# Designing a nanobody against a colicin-like immunity protein

The target was the self-protective colicin-like immunity protein from Pasteurellaceae, possibly a single domain of it.

Target sequence: MAKSLMLQYALDFHKGHVPVTQFADLFFDLFYDNKQSSNEEEAAAEATIFLCVDAYSPDVPKDQMEIAELCRMSEMKLRKEVEDALKRANVL

Starting nanobody, numbered sequentially: QVQLVESGGGLVQAGGSLRLSCAASGYTPYIKAMGWFRQAPGKEREGVAAMNVITGDTLYADSVKGRFTISRDKGKNTVYLQMDSLKPEDTATYYCAALVVLSRGRNEYQWGQGTQVTVSS

Here is the predicted structure of the unmutated complex.
């Protein structure tokens, strides 16, 4: 059982209990407004998922540079990255 | 704020190699991509290579494909640019850049101070 509430929420998303748009919005705010886990593996997973949900957007980024396009995240890719991050943190 | 520190520039003969390093510190959990830009005198700054911090996916300018390789140090916020088969036209100031999340949907590039690469013929 992960001690991180953020990662527990990500696990709920992984299990299909949370719609992707709701997950992305709330996870962003949780990470942005809160202290990361003191566990290094959990903190790494929290940061990874945060960057993924920030990159998940139905709107086109205003930045027109190719680097922003390199970072764009679809729902399918977001789910894959969340799963991998949870595995690295031993939540899955 | 993110701080970026470049190193590894210098003078090299055409056909030679250099390896640039860029170490990031500060608000590093907010960095979504890192990369290298360059600017020669009288020219606009151009992208050279970049890496998605999460996926490791990379992007290269056509002019450097096959000669330059971006890589990273696992577990650290450091990226490298291995530059092989250097040509005089690669001469420029090379800048490390990070794409940083400022707020929801708003990202900003933050820049290093630059390191000079000079390739003599």
């Amino acid at each position: 059982m992960a001690k991180s509430l953020m990662l527990q929420y990500a696990l709920d998303f992984h299990k299909g209990h949370v719609p992707v748009t709701q997950f992305a919005d709330l996870f962003f705010d949780l990470f942005y407004d809160n202290k990361q886990s003191s566990n290094e593996e959990e903190a790494a997973a929290e940061a990874t998922i945060f960057l993924c949900v920030d990159a998940y957007s139905p709107d086109v980024p205003k930045d027109q540079m190719e680097i922003a396009e390199l970072c764009r995240m679809s729902e399918m890719k977001l789910r894959k990255e969340v799963e991998d991050a949870l595995k690295r943190a031993n939540v899955l | 704020q993110v701080q970026l520190v470049e190193s590894g520039g210098g003078l090299v003969q055409a056909g030679g190699s250099l390896r640039l390093s860029c170490a990031a510190s500060g608000y590093t959990p907010y960095i979504k991509a890192m990369g290298w830009f360059r600017q020669a005198p009288g020219k606009e700054r151009e992208g050279v290579a970049a890496m998605n911090v999460i996926t490791g996916d990379t992007l290269y300018a056509d002019s450097v494909k096959g000669r330059f390789t971006i890589s990273r140090d696992k577990g650290k916020n450091t990226v490298y640019l291995q530059m092989d088969s250097l040509k005089p036209e690669d001469t420029a100031t090379y800048y490390c850049a990070a794409l940083v999340v400022l707020s929801r949907g708003r990202n900003e590039y933050q820049w290093g101070q630059g390191t000079q690469v000079t390739v003599s013929s």

All structures and effects on binding here were computed, from a model's judgment of each predicted interface, rather than measured.

## 1. I54Y/T55K/R104H

We begin with a variant that scored far below the starting design. It had no reliable pose, so we can only examine what it replaced. In CDR2, I54 had rested on the target's T48, L51, C52 and E81, and T55 on its K77, which could repel a lysine. In CDR3, R104 had formed salt bridges with target D25 and D29.

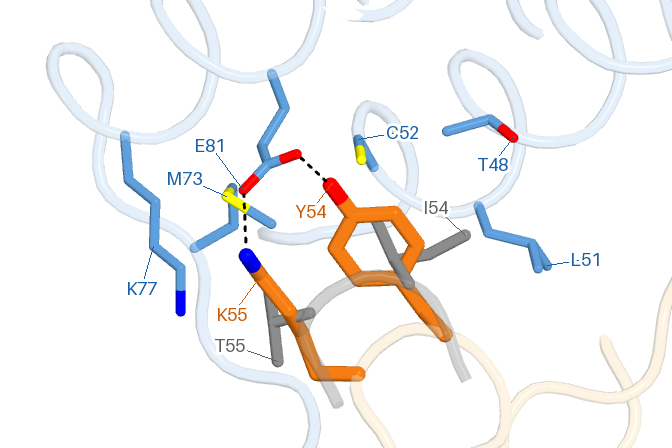
I54Y/T55K near target L51, C52 and K77, with old side chains gray, new ones orange and target residues blue. The close-ups each come from a single predicted structure, whose polar contacts are dashed; the text counts only contacts that most of the models share.

## 2. Y30N/L99W/N107H

Predicted affinity rose, and this variant became the current lead. In CDR3, L99 had only grazed the target, whereas tryptophan's broad ring covered target V60, Q64, I67, A68 and C71 and hydrogen-bonded to Q64. Nearby, H107 gained a hydrogen bond to target D54. Together they probably outweighed CDR1's loss of Y30 packing against target F31, Y32 and F50.

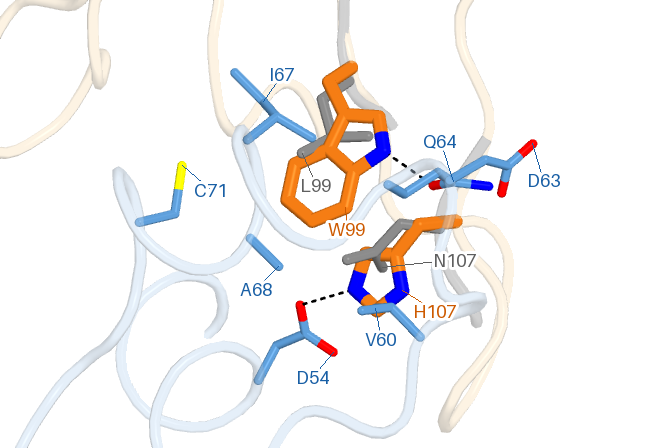
L99W/N107H beside target D54, Q64, I67 and C71.

## 3. D57N/R104M/G105Y

These changes scored far below the current lead. The pose shifted, with CDR3's M104 against target F31 and F50, and Y105 against target Y32 and F50. That greasy contact apparently could not replace two lost charge pairings: R104 with target D25 and D29, and CDR2's D57 with target K77.

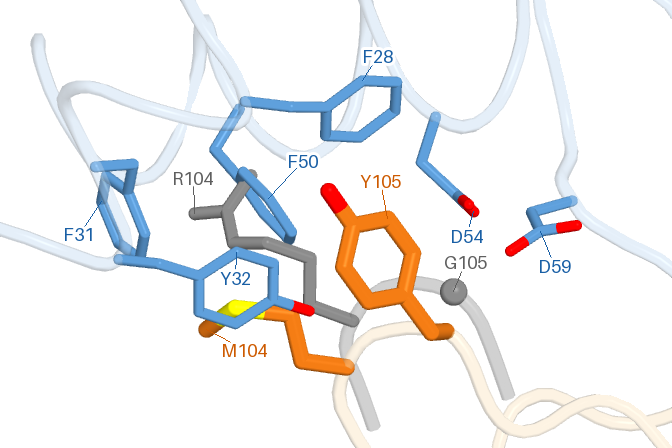
R104M/G105Y near target F31, Y32 and F50, with the old binder laid onto the new pose.

## 4. W99L/E108T/Y109F

With three CDR3 changes, predicted affinity fell sharply. Leucine at 99 only brushed target I67 and C71 and could not hydrogen-bond to its Q64, the likeliest cause. T108 made no lasting contact, while F109 lay against target I67 as tyrosine had.

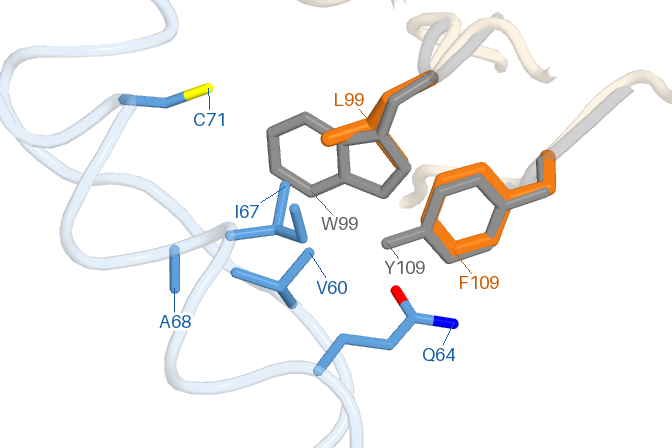
W99L/Y109F around target Q64, I67 and C71.

## 5. K32L/H107N

This pair landed well below the current lead. In CDR1, leucine packed against target L51 but gave up lysine's salt bridge to target D54. N107 still hydrogen-bonded to that aspartate, yet lost histidine's contacts with target V60 and Q64, as did the binder's W99.

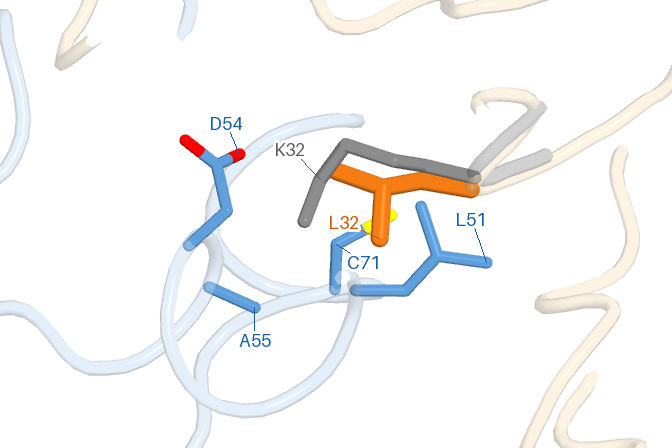
K32L beside target L51, D54 and C71.

## 6. K32A/L102V

Here the variant scored above the current lead and replaced it. Alanine also gave up the salt bridge to target D54, so that bridge was evidently dispensable. In CDR3, V102 made a backbone hydrogen bond to target Y32, which leucine had only skimmed. Smaller side chains may have let the loops settle better.

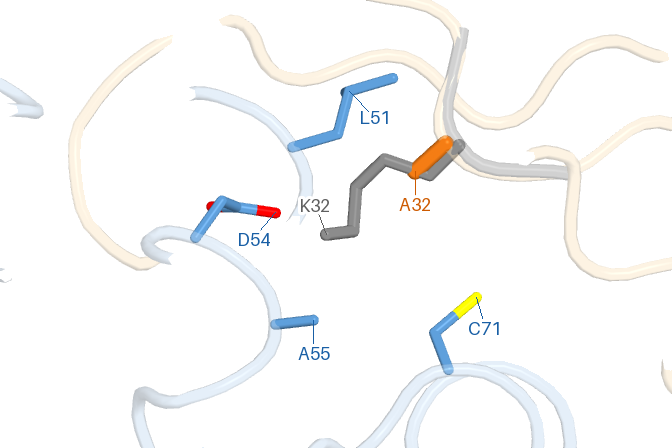
K32A beside target L51, D54 and C71.

## 7. P29F/R104Y

Predicted affinity fell. In CDR1, phenylalanine turned proline's glancing contacts into packing against target Q36 and A47. Y104 still reached target D25 and F28, but a neutral ring cannot form arginine's salt bridges, which was probably the greater cost.

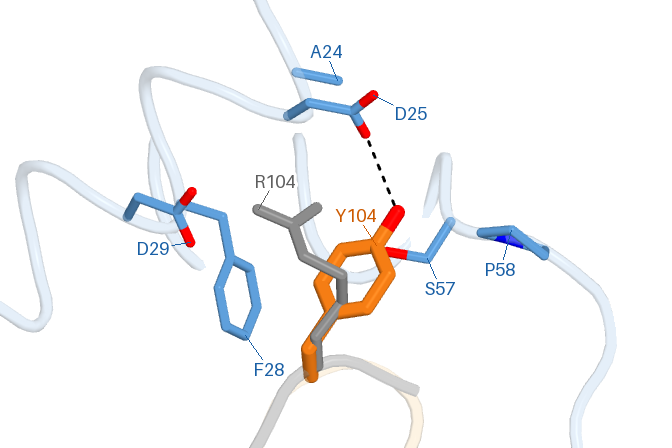
R104Y near target D25, F28 and D29.

## 8. A33F/L59R/W99L

The variant scored far below the current lead, with no dependable pose. Besides removing tryptophan again, it put a ring where CDR1's little A33 had met target I67, and a charge where CDR2's L59 had rested on target E66 and L70. Any of these could have disrupted the fit.

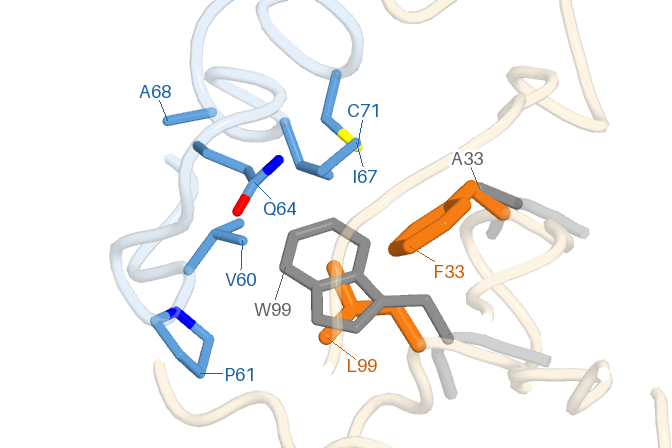
W99L/A33F around target Q64, I67 and C71.

## 9. P29F/I54V

Predicted affinity rose, giving us a new lead. With R104 intact this time, F29 nestled against target F31, Q36, A43 and A47, a largely nonpolar patch suited to a ring. The binder's Y27 also gained a hydrogen bond to target Q36. In CDR2, the shorter V54 kept target L51, C52 and E81 but let go of T48.

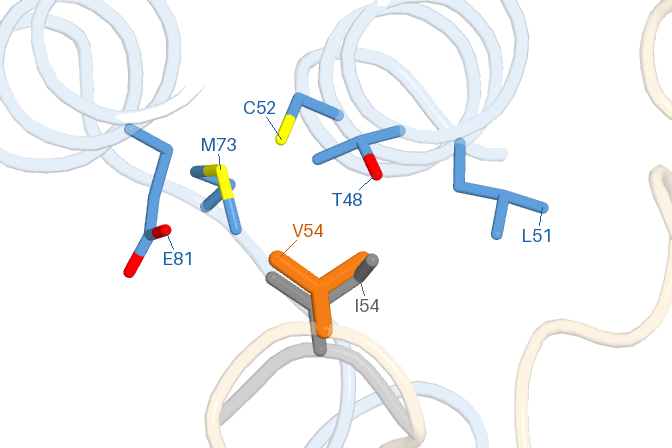
I54V among target T48, L51, C52 and E81.

## 10. A50F/V101Y

These two aromatics sent predicted affinity steeply down, and no trustworthy pose emerged. CDR3's V101 had fitted against target F28, F50 and D54, while CDR2's A50 lay just off target I67 and L70. Crowding at either site is plausible.

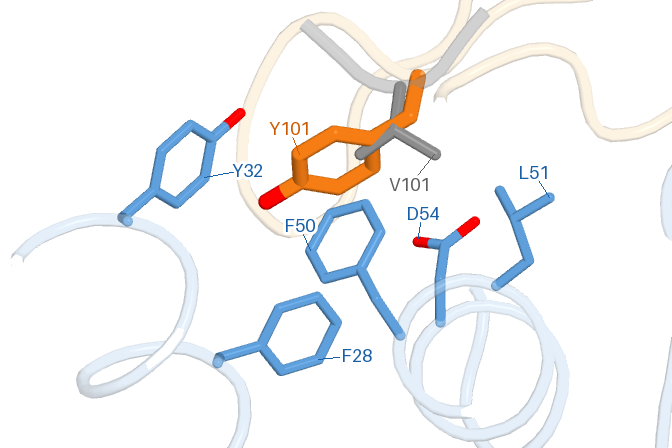
V101Y near target F28, F50 and D54.

## 11. Y27K/W99L/V102L

This combination scored far below the current lead. In CDR1, K27 lost tyrosine's hydrogen bond to target Q36, and in CDR3, L99 retained only a faint contact with target I67. L102 kept the backbone bond to target Y32, so suspicion falls on the two missing rings.

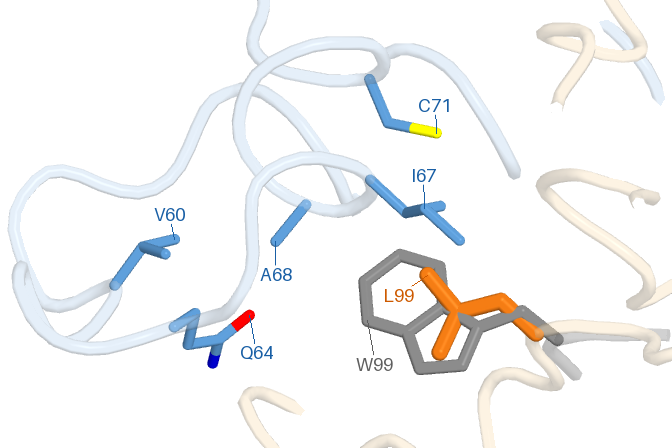
W99L beside target Q64, I67 and C71.

## 12. I31L/T58H/R104K

Predicted affinity dropped, for reasons the contacts do not settle. K104 reproduced arginine's interactions, including both salt bridges, and CDR1's L31 and CDR2's H58 stayed as peripheral as their predecessors. Elsewhere, Y27 lost its bond to target Q36, and F29 left target A43.

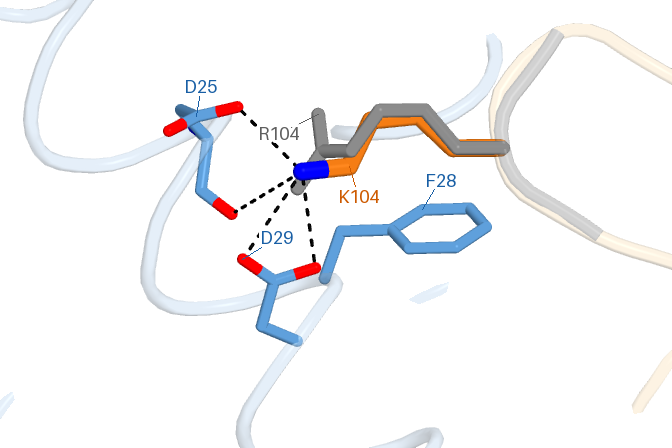
R104K beside target D25, F28 and D29.

## 13. D57V/R104Y/G105H

The variant came in below the current lead. It added packing, with CDR2's V57 on target L70 and CDR3's H105 on target D59. But tyrosine at 104 again forfeited the salt bridges, suggesting that this acidic patch favors a positive charge.

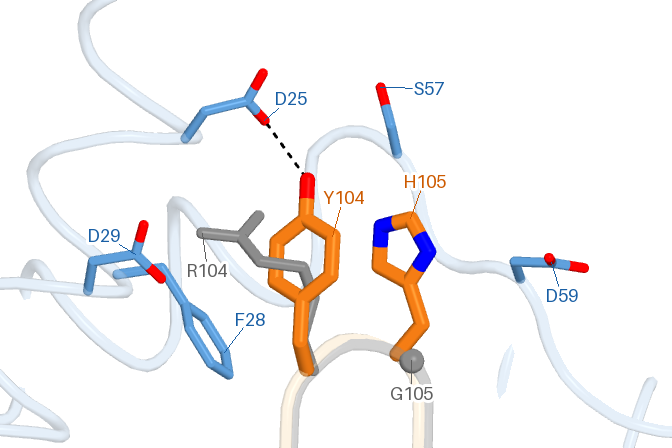
R104Y/G105H near target D25, D29 and D59.

## 14. V53W/L59V

Two CDR2 changes brought a large fall in predicted affinity. W53 found no stable partner, where valine had brushed target L51. V59 seemed too short to preserve leucine's packing against target E66 and L70. CDR1 also lost contacts with target Q36 and A43.

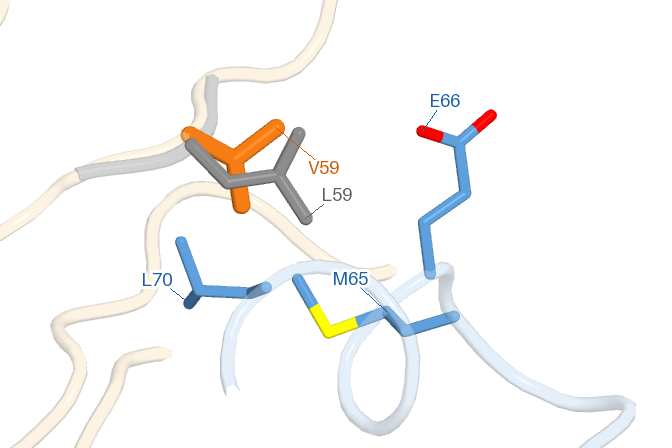
L59V near target E66 and L70.

## 15. N52W/D57M/H107I

This variant scored far below the current lead and yielded no credible pose. In CDR2, N52 had hydrogen-bonded to the backbone of target L70 and touched its C71, a spot perhaps too tight for tryptophan. Residue 57 had been marginal, but isoleucine could not supply H107's hydrogen bond to target D54.

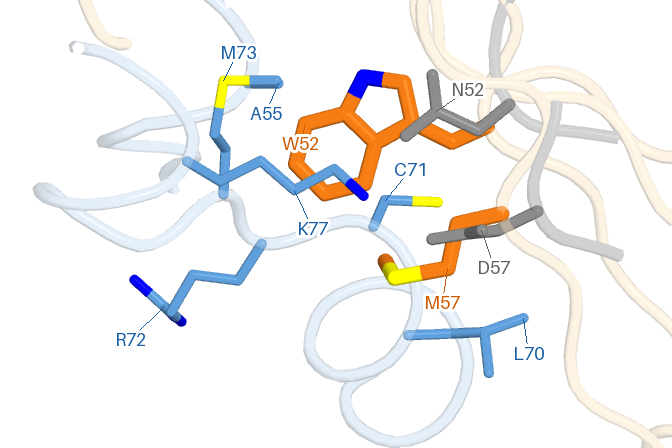
N52W/D57M around target L70, C71 and K77.

## 16. Y27F/G105K

Predicted affinity fell a long way. Without its hydroxyl, residue 27 lost the hydrogen bond to target Q36, and neighboring F29 slipped off target A43. K105 reached target D59 but formed no salt bridge, and replacing glycine may have strained CDR3.

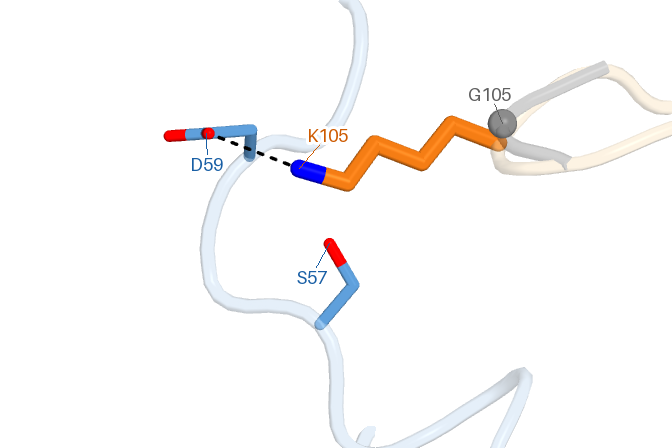
G105K beside target S57 and D59.

## 17. N52G/V53T/G105S

These changes scored above the current lead and were carried forward. Glycine surrendered N52's bond to the backbone of target L70, but the binder's T55 took it over and packed against target C71. T53 settled onto target L51, and V54 gained target M73. Removing a side chain may have let CDR2 sit closer, while in CDR3, S105 merely grazed target D59.

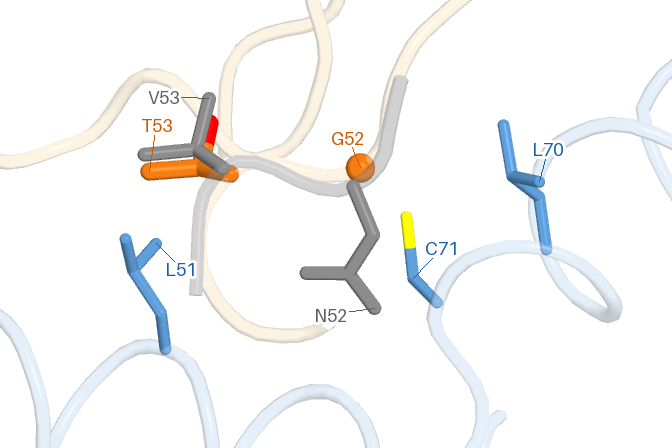
N52G/V53T near target L51, L70 and C71.

## 18. W99F/V101M/V102M

Predicted affinity fell steeply, and the model found no convincing pose. Phenylalanine is aromatic, but it is smaller than tryptophan and lacks the ring NH that could bond to target Q64. The methionines replaced compact CDR3 valines beside target F28, F50 and Y32, and may have been too long.

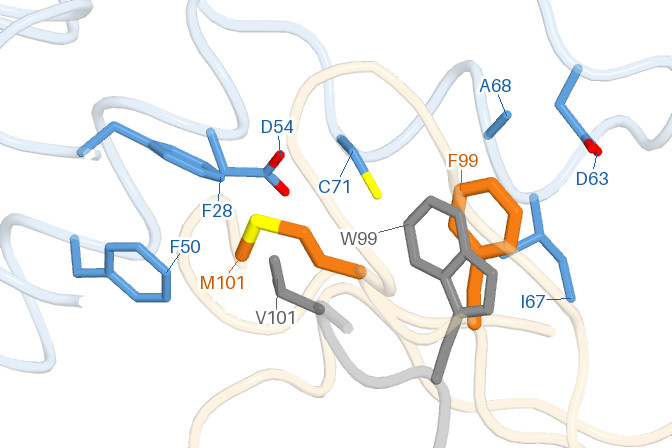
W99F/V101M around target F28, F50, I67 and C71.

## 19. F29M/S105M/Y109Q

The variant scored far below the current lead. Of phenylalanine's partners, M29 kept only target A47, and Y27 lost its bond to target Q36, suggesting that the ring helped seat CDR1. In CDR3, M105 only skimmed target S57 and D59, and Q109 lost a faint contact with target I67.

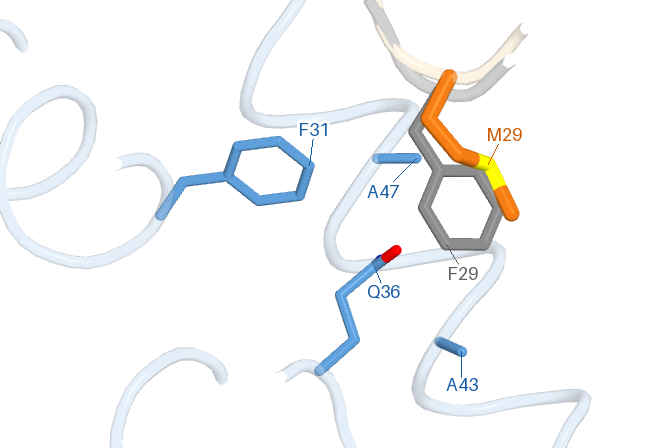
F29M beside target F31, Q36, A43 and A47.

## What this target wants

The best design was variant 17, which scored far above the start and had a confidently predicted interface. It carried P29F/Y30N/K32A/N52G/V53T/I54V/L99W/L102V/G105S/N107H.

Final sequence: QVQLVESGGGLVQAGGSLRLSCAASGYTFNIAAMGWFRQAPGKEREGVAAMGTVTGDTLYADSVKGRFTISRDKGKNTVYLQMDSLKPEDTATYYCAAWVVVSRSRHEYQWGQGTQVTVSS

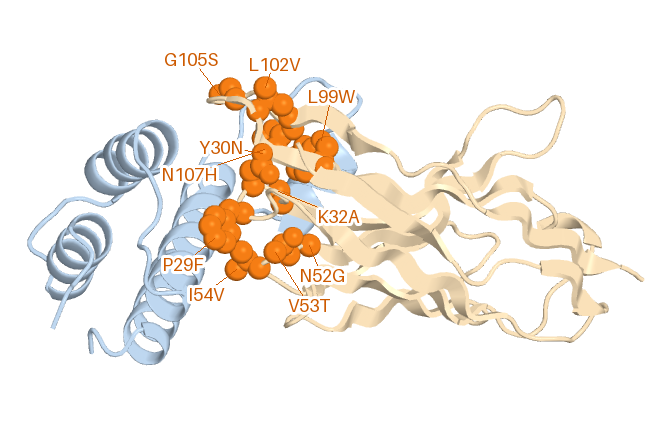
The final complex, target pale blue and binder pale orange, with side chains that differ from the start as orange spheres.

Changes always came in groups, so each position's role is an inference. In CDR3, the predictions favor tryptophan at 99, spanning the target's nonpolar patch around I67 and bonding to its Q64. They favor arginine at 104 for target D25 and D29, histidine at 107 for target D54, and compact valines at 101 and 102 beside target F28, F50 and Y32.

In CDR1, they favor phenylalanine at 29 against target F31, A43 and A47, tyrosine at 27 for its hydrogen bond to target Q36, and alanines at 32 and 33. In CDR2, they favor glycine at 52, the modest side chains of T53, V54 and T55 along target L51, C52 and L70, and leucine at 59 against target E66 and L70.

The predictions argue against shrinking W99, removing the rings at 27 or 29, replacing R104, and adding bulk at binder positions 33, 50, 52 to 54, 101 or 105.